# Editing a nanobody against a bacterial antitoxin

The target is a bacterial antitoxin: MDRISVNPQIHFGKPCIALTRITVQSVLELLNEGLSFAEIIQDYYPDLQVEDIRACLQYAIALVAAEDVHLALANS

The starting nanobody, numbered sequentially along its chain: QVQLVESGGGLVQAGGSLRLSCAASGSIAGALILGWYRQAPGKQRELVAAILIDGEILYADSVKGRFTLSRDNAKNTVYLQMNSLKPEDTAVYYCNVLYRGNYWGQGTQVTVSS

A model of the two together, with the target as the first chain:
């Protein structure tokens, strides 16, 4: 929860990892492609911690409950 | 495309147990989120328990210690063991898989009588 922020001025209010412009969607798309947490950090976002990636998944749990999951995950 | 079929719901007295099953039509090994939600009449759907892709299992505070989520990848099936059931657990329980899409089962009614 504290690791995800929503700011209307950043990516049109898309949820992002706090203090970054990395969207929850971007992380979930990499996971959906089959990358591990370590591969995402090593190859894409070296400043992230595992807890940041888990926070993206936890945020997705809340979206799933509200049926707001419509990103590339729904169509990939 | 993933199809999910829940079973195991029913009527049970308070303090009783039920085991819900969710059979998937295909492999669920790569699912980002795999678990159970529930919805009581007039309420929003809420998380009960979920397995994250890294293996971590999360439980709603209201069910911790009473419910156990598990999976059998060989059978593409997810289980929810519900013990010490309370009337407040009465709801339709939905299996959910988030894997290249958001998929729900049809729901199974759990009714806990006092």
């Amino acid at each position: 929860m504290d690791r995800i922020s929503v700011n209307p001025q950043i990516h049109f209010g898309k949820p992002c990892i706090a203090l970054t412009r990395i969207t929850v969607q971007s992380v979930l798309e990499l996971l959906n492609e089959g990358l591990s947490f370590a591969e995402i950090i090593q190859d894409y976002y070296p400043d992230l911690q595992v807890e940041d990636i888990r926070a993206c998944l936890q945020y997705a749990i809340a979206l799933v409950a509200a049926e707001d999951v419509h990103l590339a995950l729904a169509n990939s | 495309q993933v199809q999910l079929v829940e079973s195991g719901g029913g009527l049970v007295q308070a303090g009783g147990s039920l085991r819900l099953s969710c059979a998937a039509s295909g492999s669920i090994a790569g699912a980002l989120i795999l678990g159970w939600y529930r919805q009581a009449p007039g309420k929003q759907r809420e998380l009960v328990a979920a397995i994250l892709i890294d293996g971590e299992i999360l439980y709603a505070d209201s069910v911790k210690g009473r419910f156990t989520l598990s999976r059998d990848n060989a059978k593409n099936t997810v289980y929810l063991q519900m013990n010490s059931l309370k009337p407040e657990d009465t709801a339709v329980y939905y299996c959910n898989v988030l894997y290249r899409g958001n998929y729900w089962g049809q729901g199974t009614q759990v009714t806990v009588s006092s």

All structures and binding outcomes here are computed, not measured.

## 1. Ala50Ile/Glu56Met

Problem: In the binder's CDR2, Ala50 grazes target Ile61 and Glu56 forms a salt bridge with target Arg54. How does Ala50Ile/Glu56Met compare with the start?

Solution: Computed binding goes down, so the start remains the running best. Ile50 presses against Ile61, and Met56 lies along Arg54 without a salt bridge. Binder Asn102 gains contact with target Val64, while binder Leu32 leaves target Asn32. Either edit could be responsible.

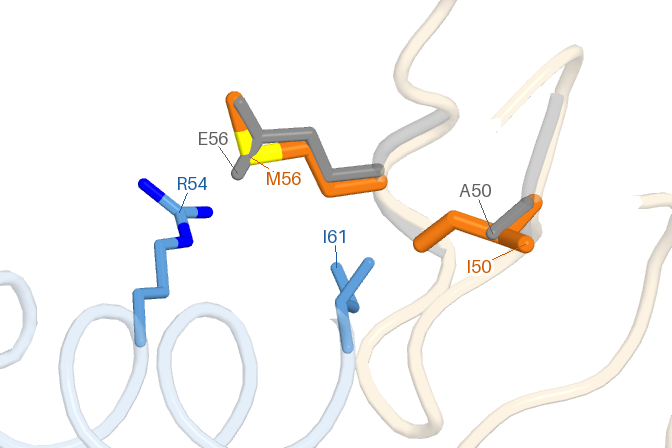
Ala50Ile/Glu56Met beside target Ile61 and Arg54, with old side chains gray, new ones orange and target residues blue. Here and below, any dashes link polar atoms that lie close in one sampled model; some don't hold up in repeat predictions, and the text doesn't count them.

## 2. Asp54Thr/Glu56Gln

Problem: Binder Asp54 and Glu56 both pair with target Arg54, and Asp54 also touches target Phe37. What does Asp54Thr/Glu56Gln do?

Solution: Predicted affinity falls, and the variant cannot be placed reliably. Removing both negative charges probably leaves the arginine without a suitable partner.

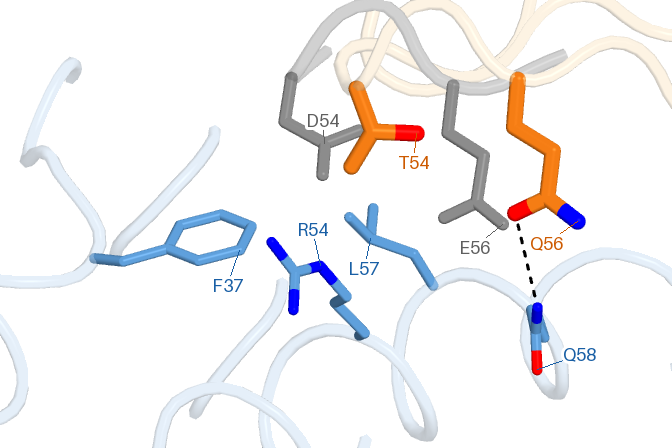
Asp54Thr/Glu56Gln near target Phe37 and Arg54.

## 3. Leu58Glu/Asn102His

Problem: Binder Leu58 rests against target Gln58, while Asn102 in CDR3 brushes target Val64 and Val69. How does Leu58Glu/Asn102His fare?

Solution: Predicted binding is much weaker, with no dependable pose. A charge at the leucine's contact could be costly, though the histidine may also contribute.

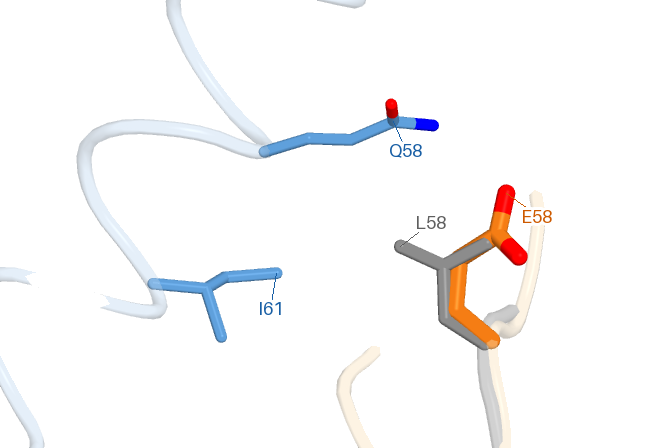
Leu58Glu laid onto the earlier pose, near target Gln58 and Ile61.

## 4. Ile53Phe/Leu58Val

Problem: In CDR2, Ile53 contacts target Phe37 and Leu58 contacts target Gln58. What follows from Ile53Phe/Leu58Val?

Solution: The pair is predicted to diminish binding. Phe53 meets target Leu31 and Leu57 instead, Val58 meets target Ile61, and binder Leu32 loses target Asn32. Both new side chains are hydrophobic, so shape is the likelier issue.

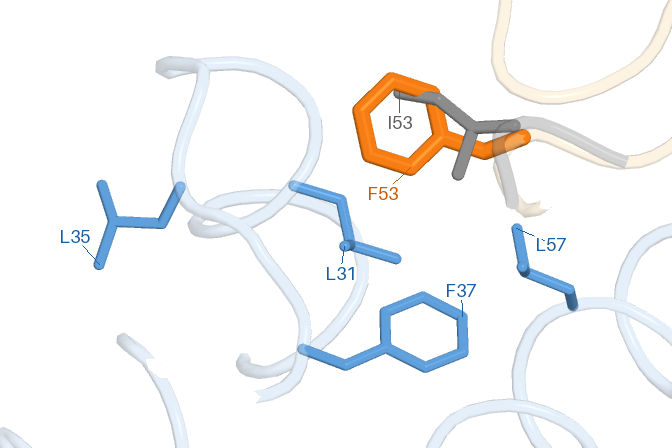
Ile53Phe among target Leu31, Phe37 and Leu57.

## 5. Leu58Ile/Arg100Ile

Problem: Binder Leu58 sits on target Gln58, and Arg100 in CDR3 skims target Asn32 and the tail from Ala74 to Ser76. Does Leu58Ile/Arg100Ile make a difference?

Solution: Computed binding stays about level, and the running best stands. Ile58 keeps the Gln58 contact, while Ile100 only grazes target Asn32 and Leu73. A similar side chain at one site and loose contact at the other may explain the tolerance.

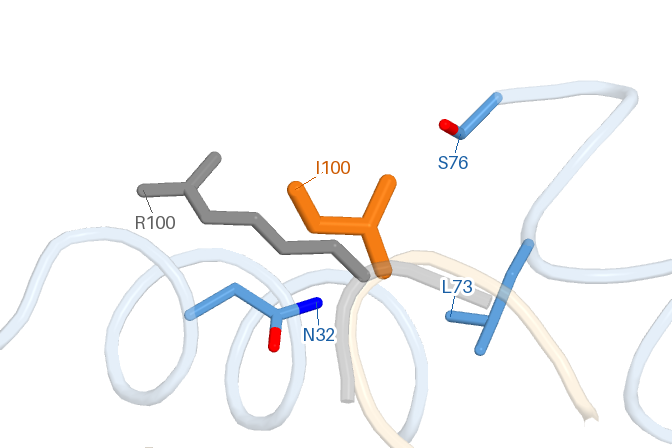
Arg100Ile near target Asn32, Leu73 and Ser76.

## 6. Leu98Pro

Problem: Leu98 in CDR3 lightly touches target Ala60, Val64 and Val69. What is the effect of Leu98Pro?

Solution: Predicted affinity falls sharply, and no trustworthy pose emerges. Proline restricts the backbone and lacks an amide hydrogen, so it may distort CDR3 at a cost well beyond these light contacts.

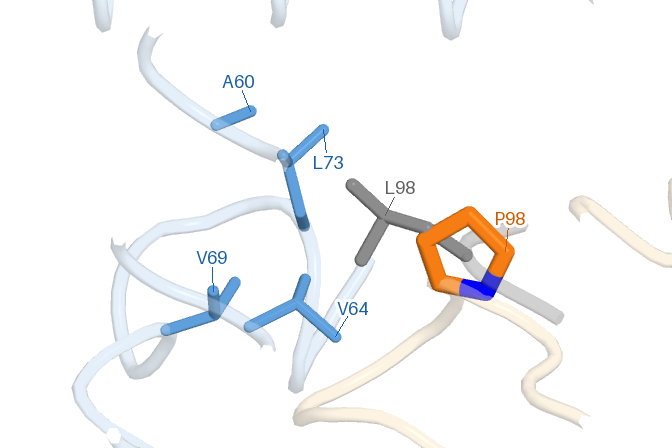
Leu98Pro laid onto the earlier pose, near target Ala60, Val64 and Val69.

## 7. Ile33His

Problem: Ile33 in CDR1 lies against Ala60 and Ile61 on a target helix. How does Ile33His compare?

Solution: It comes out far behind in the prediction, with its placement uncertain. A polar ring probably suits this hydrophobic patch poorly in both shape and chemistry.

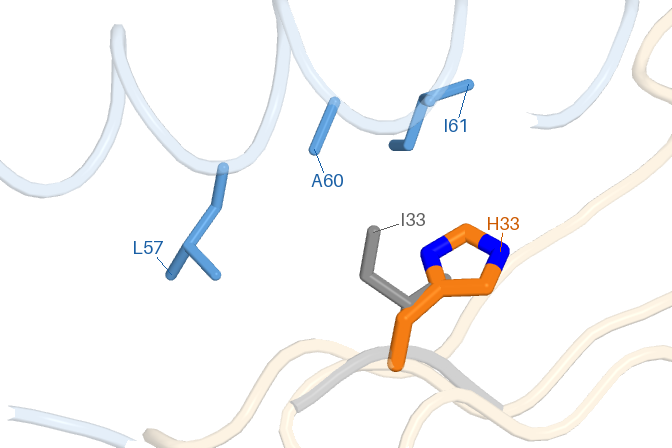
Ile33His laid onto the earlier pose, near target Leu57, Ala60 and Ile61.

## 8. Ile53Val

Problem: Binder Ile53 leans on target Phe37. What happens when Ile53Val removes one carbon?

Solution: Predicted binding hardly changes, and Ile53 stays. Val53 makes light contact with target Leu31, Phe37 and Leu57. A smaller branched, hydrophobic side chain appears sufficient.

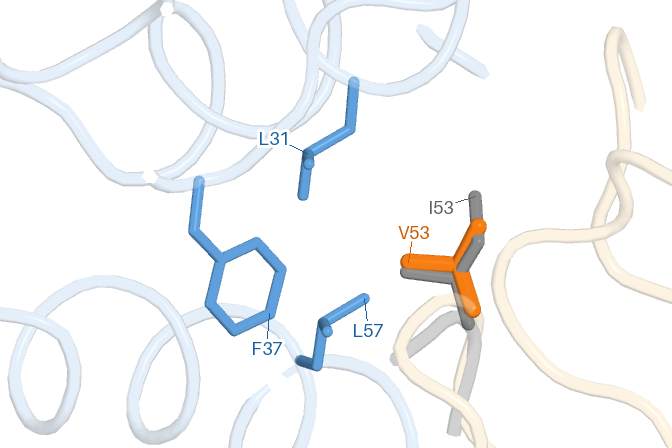
Ile53Val beside target Leu31, Phe37 and Leu57.

## 9. Asn96Thr

Problem: Asn96, at the base of CDR3, just reaches target Val64. What does Asn96Thr change?

Solution: Predicted affinity holds steady, and the edit is not kept. Thr96 also grazes Val64, and binder Asn102 settles against that valine. Swapping small polar residues at so marginal a contact seems to matter little.

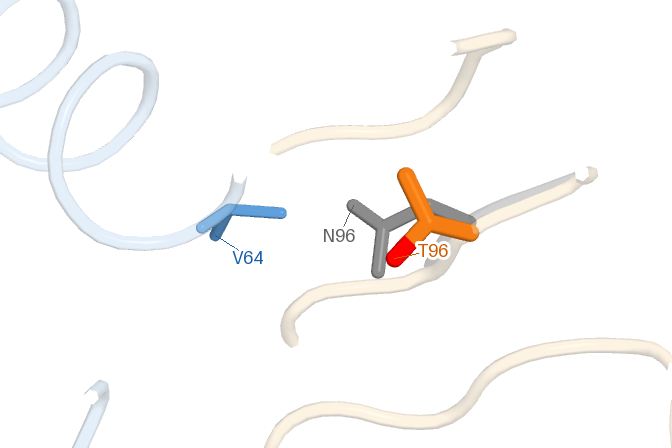
Asn96Thr near target Val64.

## 10. Glu56Phe

Problem: Glu56 in CDR2 forms a salt bridge with target Arg54. How does Glu56Phe fare?

Solution: Computed binding goes up, making this variant the running best. Phe56 lies against Arg54, which binder Leu52 now also contacts, while binder Leu32 loses target Leu28 and Asn32. An aromatic face can attract arginine's positive charge and cover its long side chain. With Asp54 still supplying a salt bridge, that may be worth more than another acid.

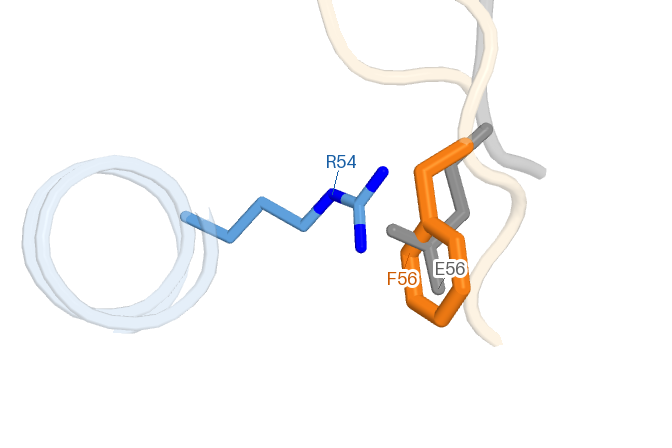
Glu56Phe beside target Arg54.

## 11. Phe56Tyr/Leu58Arg

Problem: In the running best, Phe56 contacts target Arg54 and Leu58 contacts target Gln58. What does Phe56Tyr/Leu58Arg do?

Solution: It is predicted to diminish binding greatly. The binder adopts a different pose, with Tyr56 against target Tyr45, and Arg58 touching target Tyr44 and Pro46 and hydrogen bonding to the backbone of target Asp43. The long, charged arginine may fit the original site poorly, but the edits cannot be separated.

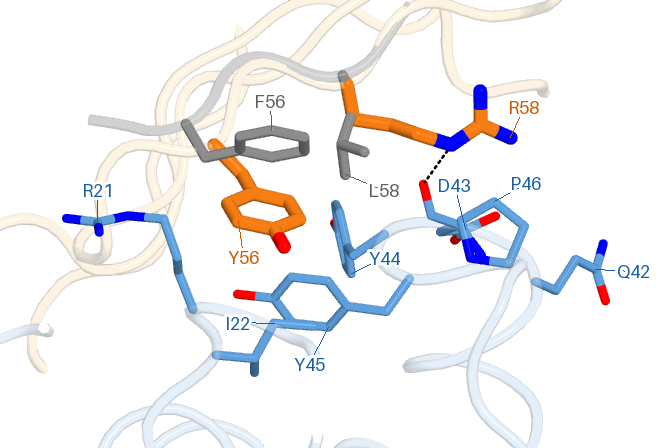
Phe56Tyr/Leu58Arg near target Asp43, Tyr44, Tyr45 and Pro46, with the old binder laid onto the new pose.

## 12. Ala50Val/Asn102Met

Problem: Binder Ala50 grazes target Ile61, and Asn102 now rests on target Val64. How does Ala50Val/Asn102Met compare?

Solution: Predicted binding is far weaker. Val50 sits against Ile61 and Met102 against Val64, so the contacts do not explain the drop. As in variant 1, a larger residue at binder position 50 accompanies a loss, hinting at crowding without isolating it.

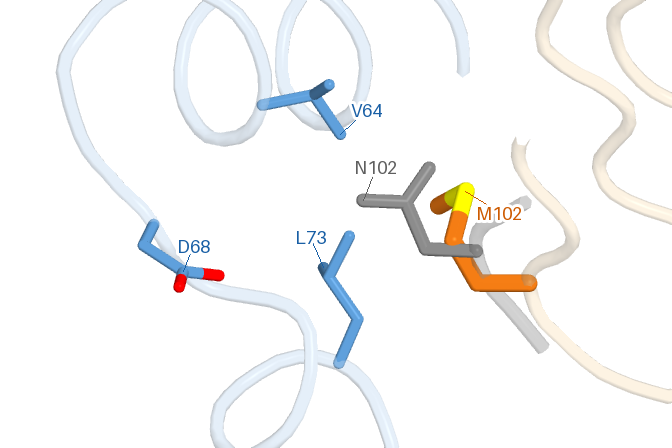
Asn102Met near target Val64, Asp68 and Leu73.

## 13. Ile53Val

Problem: With Phe56 in place, binder Ile53 still contacts target Phe37. What does Ile53Val do in this setting?

Solution: The variant draws level in the prediction, and Ile53 is retained. Val53 keeps contact with Phe37, again suggesting that the extra carbon matters little.

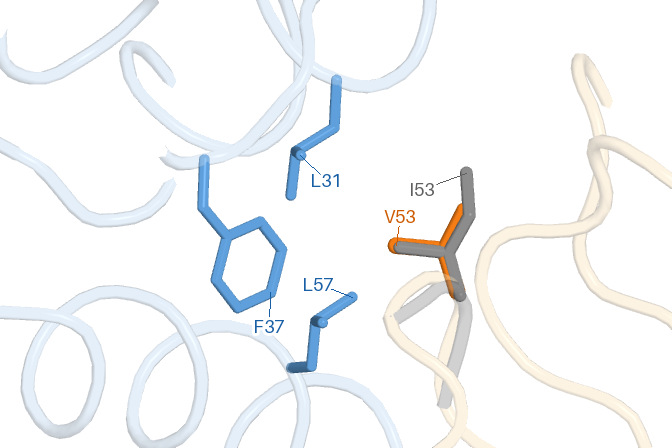
Ile53Val in the Phe56 design, beside target Leu31, Phe37 and Leu57.

## 14. Leu52Phe/Asp54Glu

Problem: In CDR2, Leu52 contacts target Arg54 and Leu57, while Asp54 touches target Phe37 and pairs with Arg54. What follows from Leu52Phe/Asp54Glu?

Solution: Computed binding goes down. Phe52 additionally reaches target Gln58 and Ile61, Glu54 keeps the aspartate's partners, and binder Leu32 regains target Asn32. However, binder Ile53 loses Phe37. The added bulk may push the loop out of its preferred position.

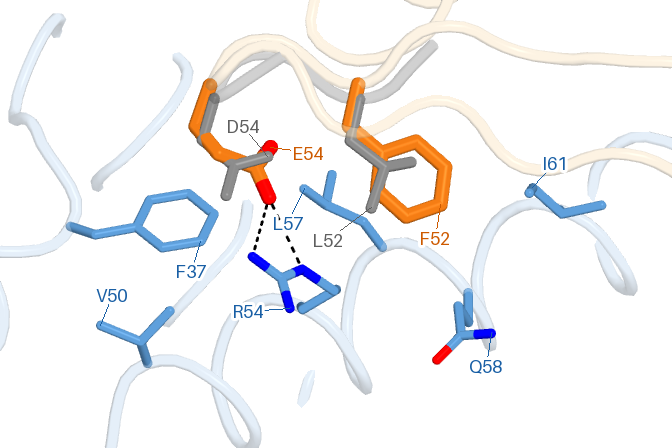
Leu52Phe/Asp54Glu among target Phe37, Arg54, Leu57, Gln58 and Ile61.

## 15. Ile53Asn

Problem: Binder Ile53 meets the ring of target Phe37. How does the similarly sized Ile53Asn fare?

Solution: Predicted affinity falls steeply, although Asn53 still touches Phe37. Since valine is tolerated, the likely cost is placing a polar amide in hydrophobic surroundings that cannot replace its hydrogen bonds to water.

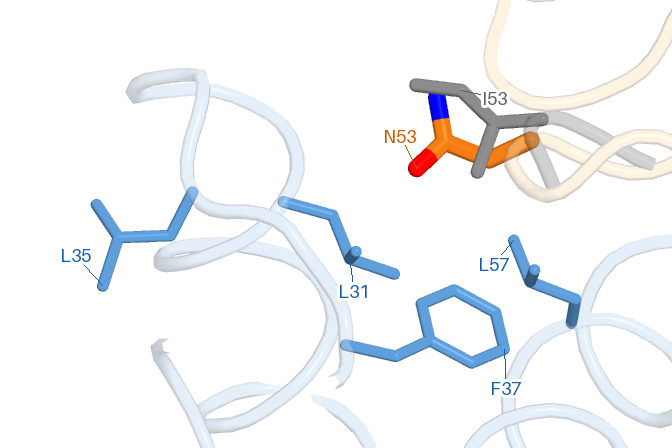
Ile53Asn among target Leu31, Leu35, Phe37 and Leu57.

## 16. Asp54Leu/Phe56Leu

Problem: Binder Asp54 touches target Phe37 and pairs with target Arg54, which Phe56 also contacts. What is the effect of Asp54Leu/Phe56Leu?

Solution: The variant comes out far behind in the prediction and has no reliable pose. Leucines offer the arginine neither a negative charge nor an aromatic face, which probably accounts for the loss.

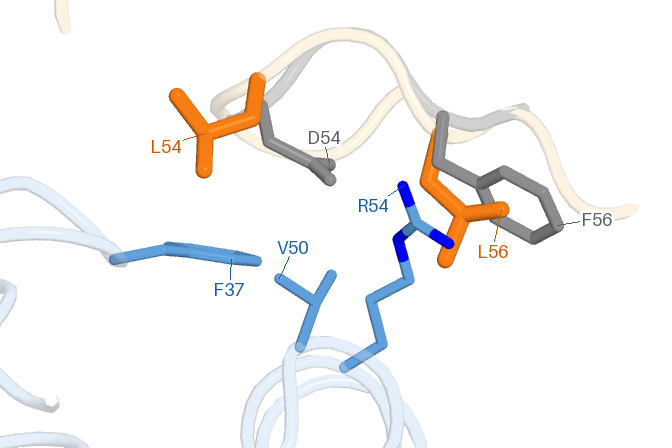
Asp54Leu/Phe56Leu laid onto the earlier pose, near target Phe37, Val50 and Arg54.

## 17. Ile33Val/Asn102Ser

Problem: In the running best, Ile33 in CDR1 contacts target Leu57 and Ile61, and Asn102 in CDR3 contacts target Val64. How does Ile33Val/Asn102Ser compare?

Solution: The pair is predicted to boost binding and becomes the running best. Val33 keeps both hydrophobic partners, Ser102 hydrogen bonds to target Glu67, and binder Arg100 settles against target Asn32. The new hydrogen bond or an easier fit for valine could help, but neither edit is tested alone.

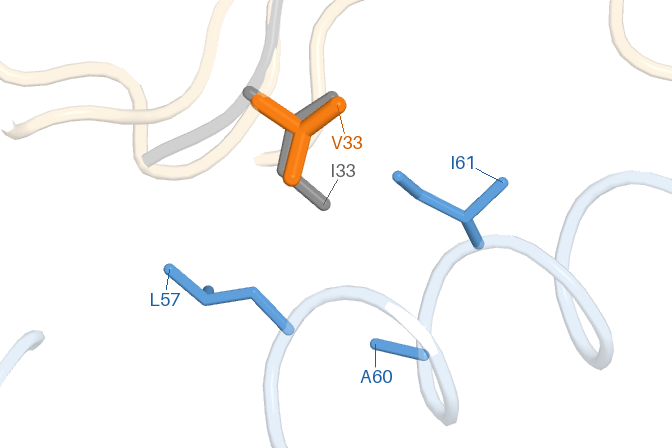
Ile33Val beside target Leu57, Ala60 and Ile61.

## What the predictions favor

The best design overall carries Ile33Val/Glu56Phe/Asn102Ser: QVQLVESGGGLVQAGGSLRLSCAASGSIAGALVLGWYRQAPGKQRELVAAILIDGFILYADSVKGRFTLSRDNAKNTVYLQMNSLKPEDTAVYYCNVLYRGSYWGQGTQVTVSS

Its predicted binding is much stronger than the start's, and its interface is modelled with confidence.

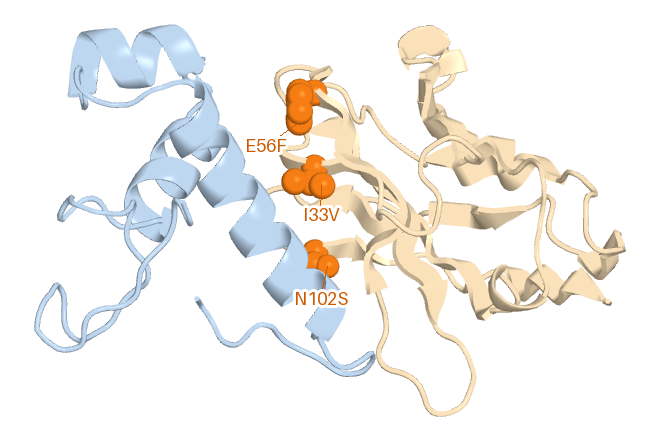
The final complex, with the target pale blue, the binder pale orange and side chains that differ from the start as orange spheres.

The predictions favor hydrophobic cover for the target's helical surface. Binder Leu32, Val33, Leu47 and Leu52 meet the patch formed by target Leu31, Leu57 and Ile61. Binder Tyr37, Leu98 and Trp104 extend the cover over target Val64. Target Phe37 suits isoleucine or valine at binder position 53, and target Gln58 appears to accept leucine or isoleucine at position 58.

Target Arg54 is best served, among these variants, by an acid and an aromatic ring, binder Asp54 and Phe56. Hydrogen bonds complete the interface: binder Ser102 and Trp104 reach target Glu67, binder Arg45 reaches the backbone of target Ala65 and Glu67, and binder Arg100 reaches the backbone of target Asn32.

The clearest things to avoid in the binder are histidine at 33, asparagine at 53 and proline at 98. On evidence from paired edits only, the predictions also favor keeping the acid at 54, leaving 58 uncharged and avoiding extra bulk at 50, 52 and 53.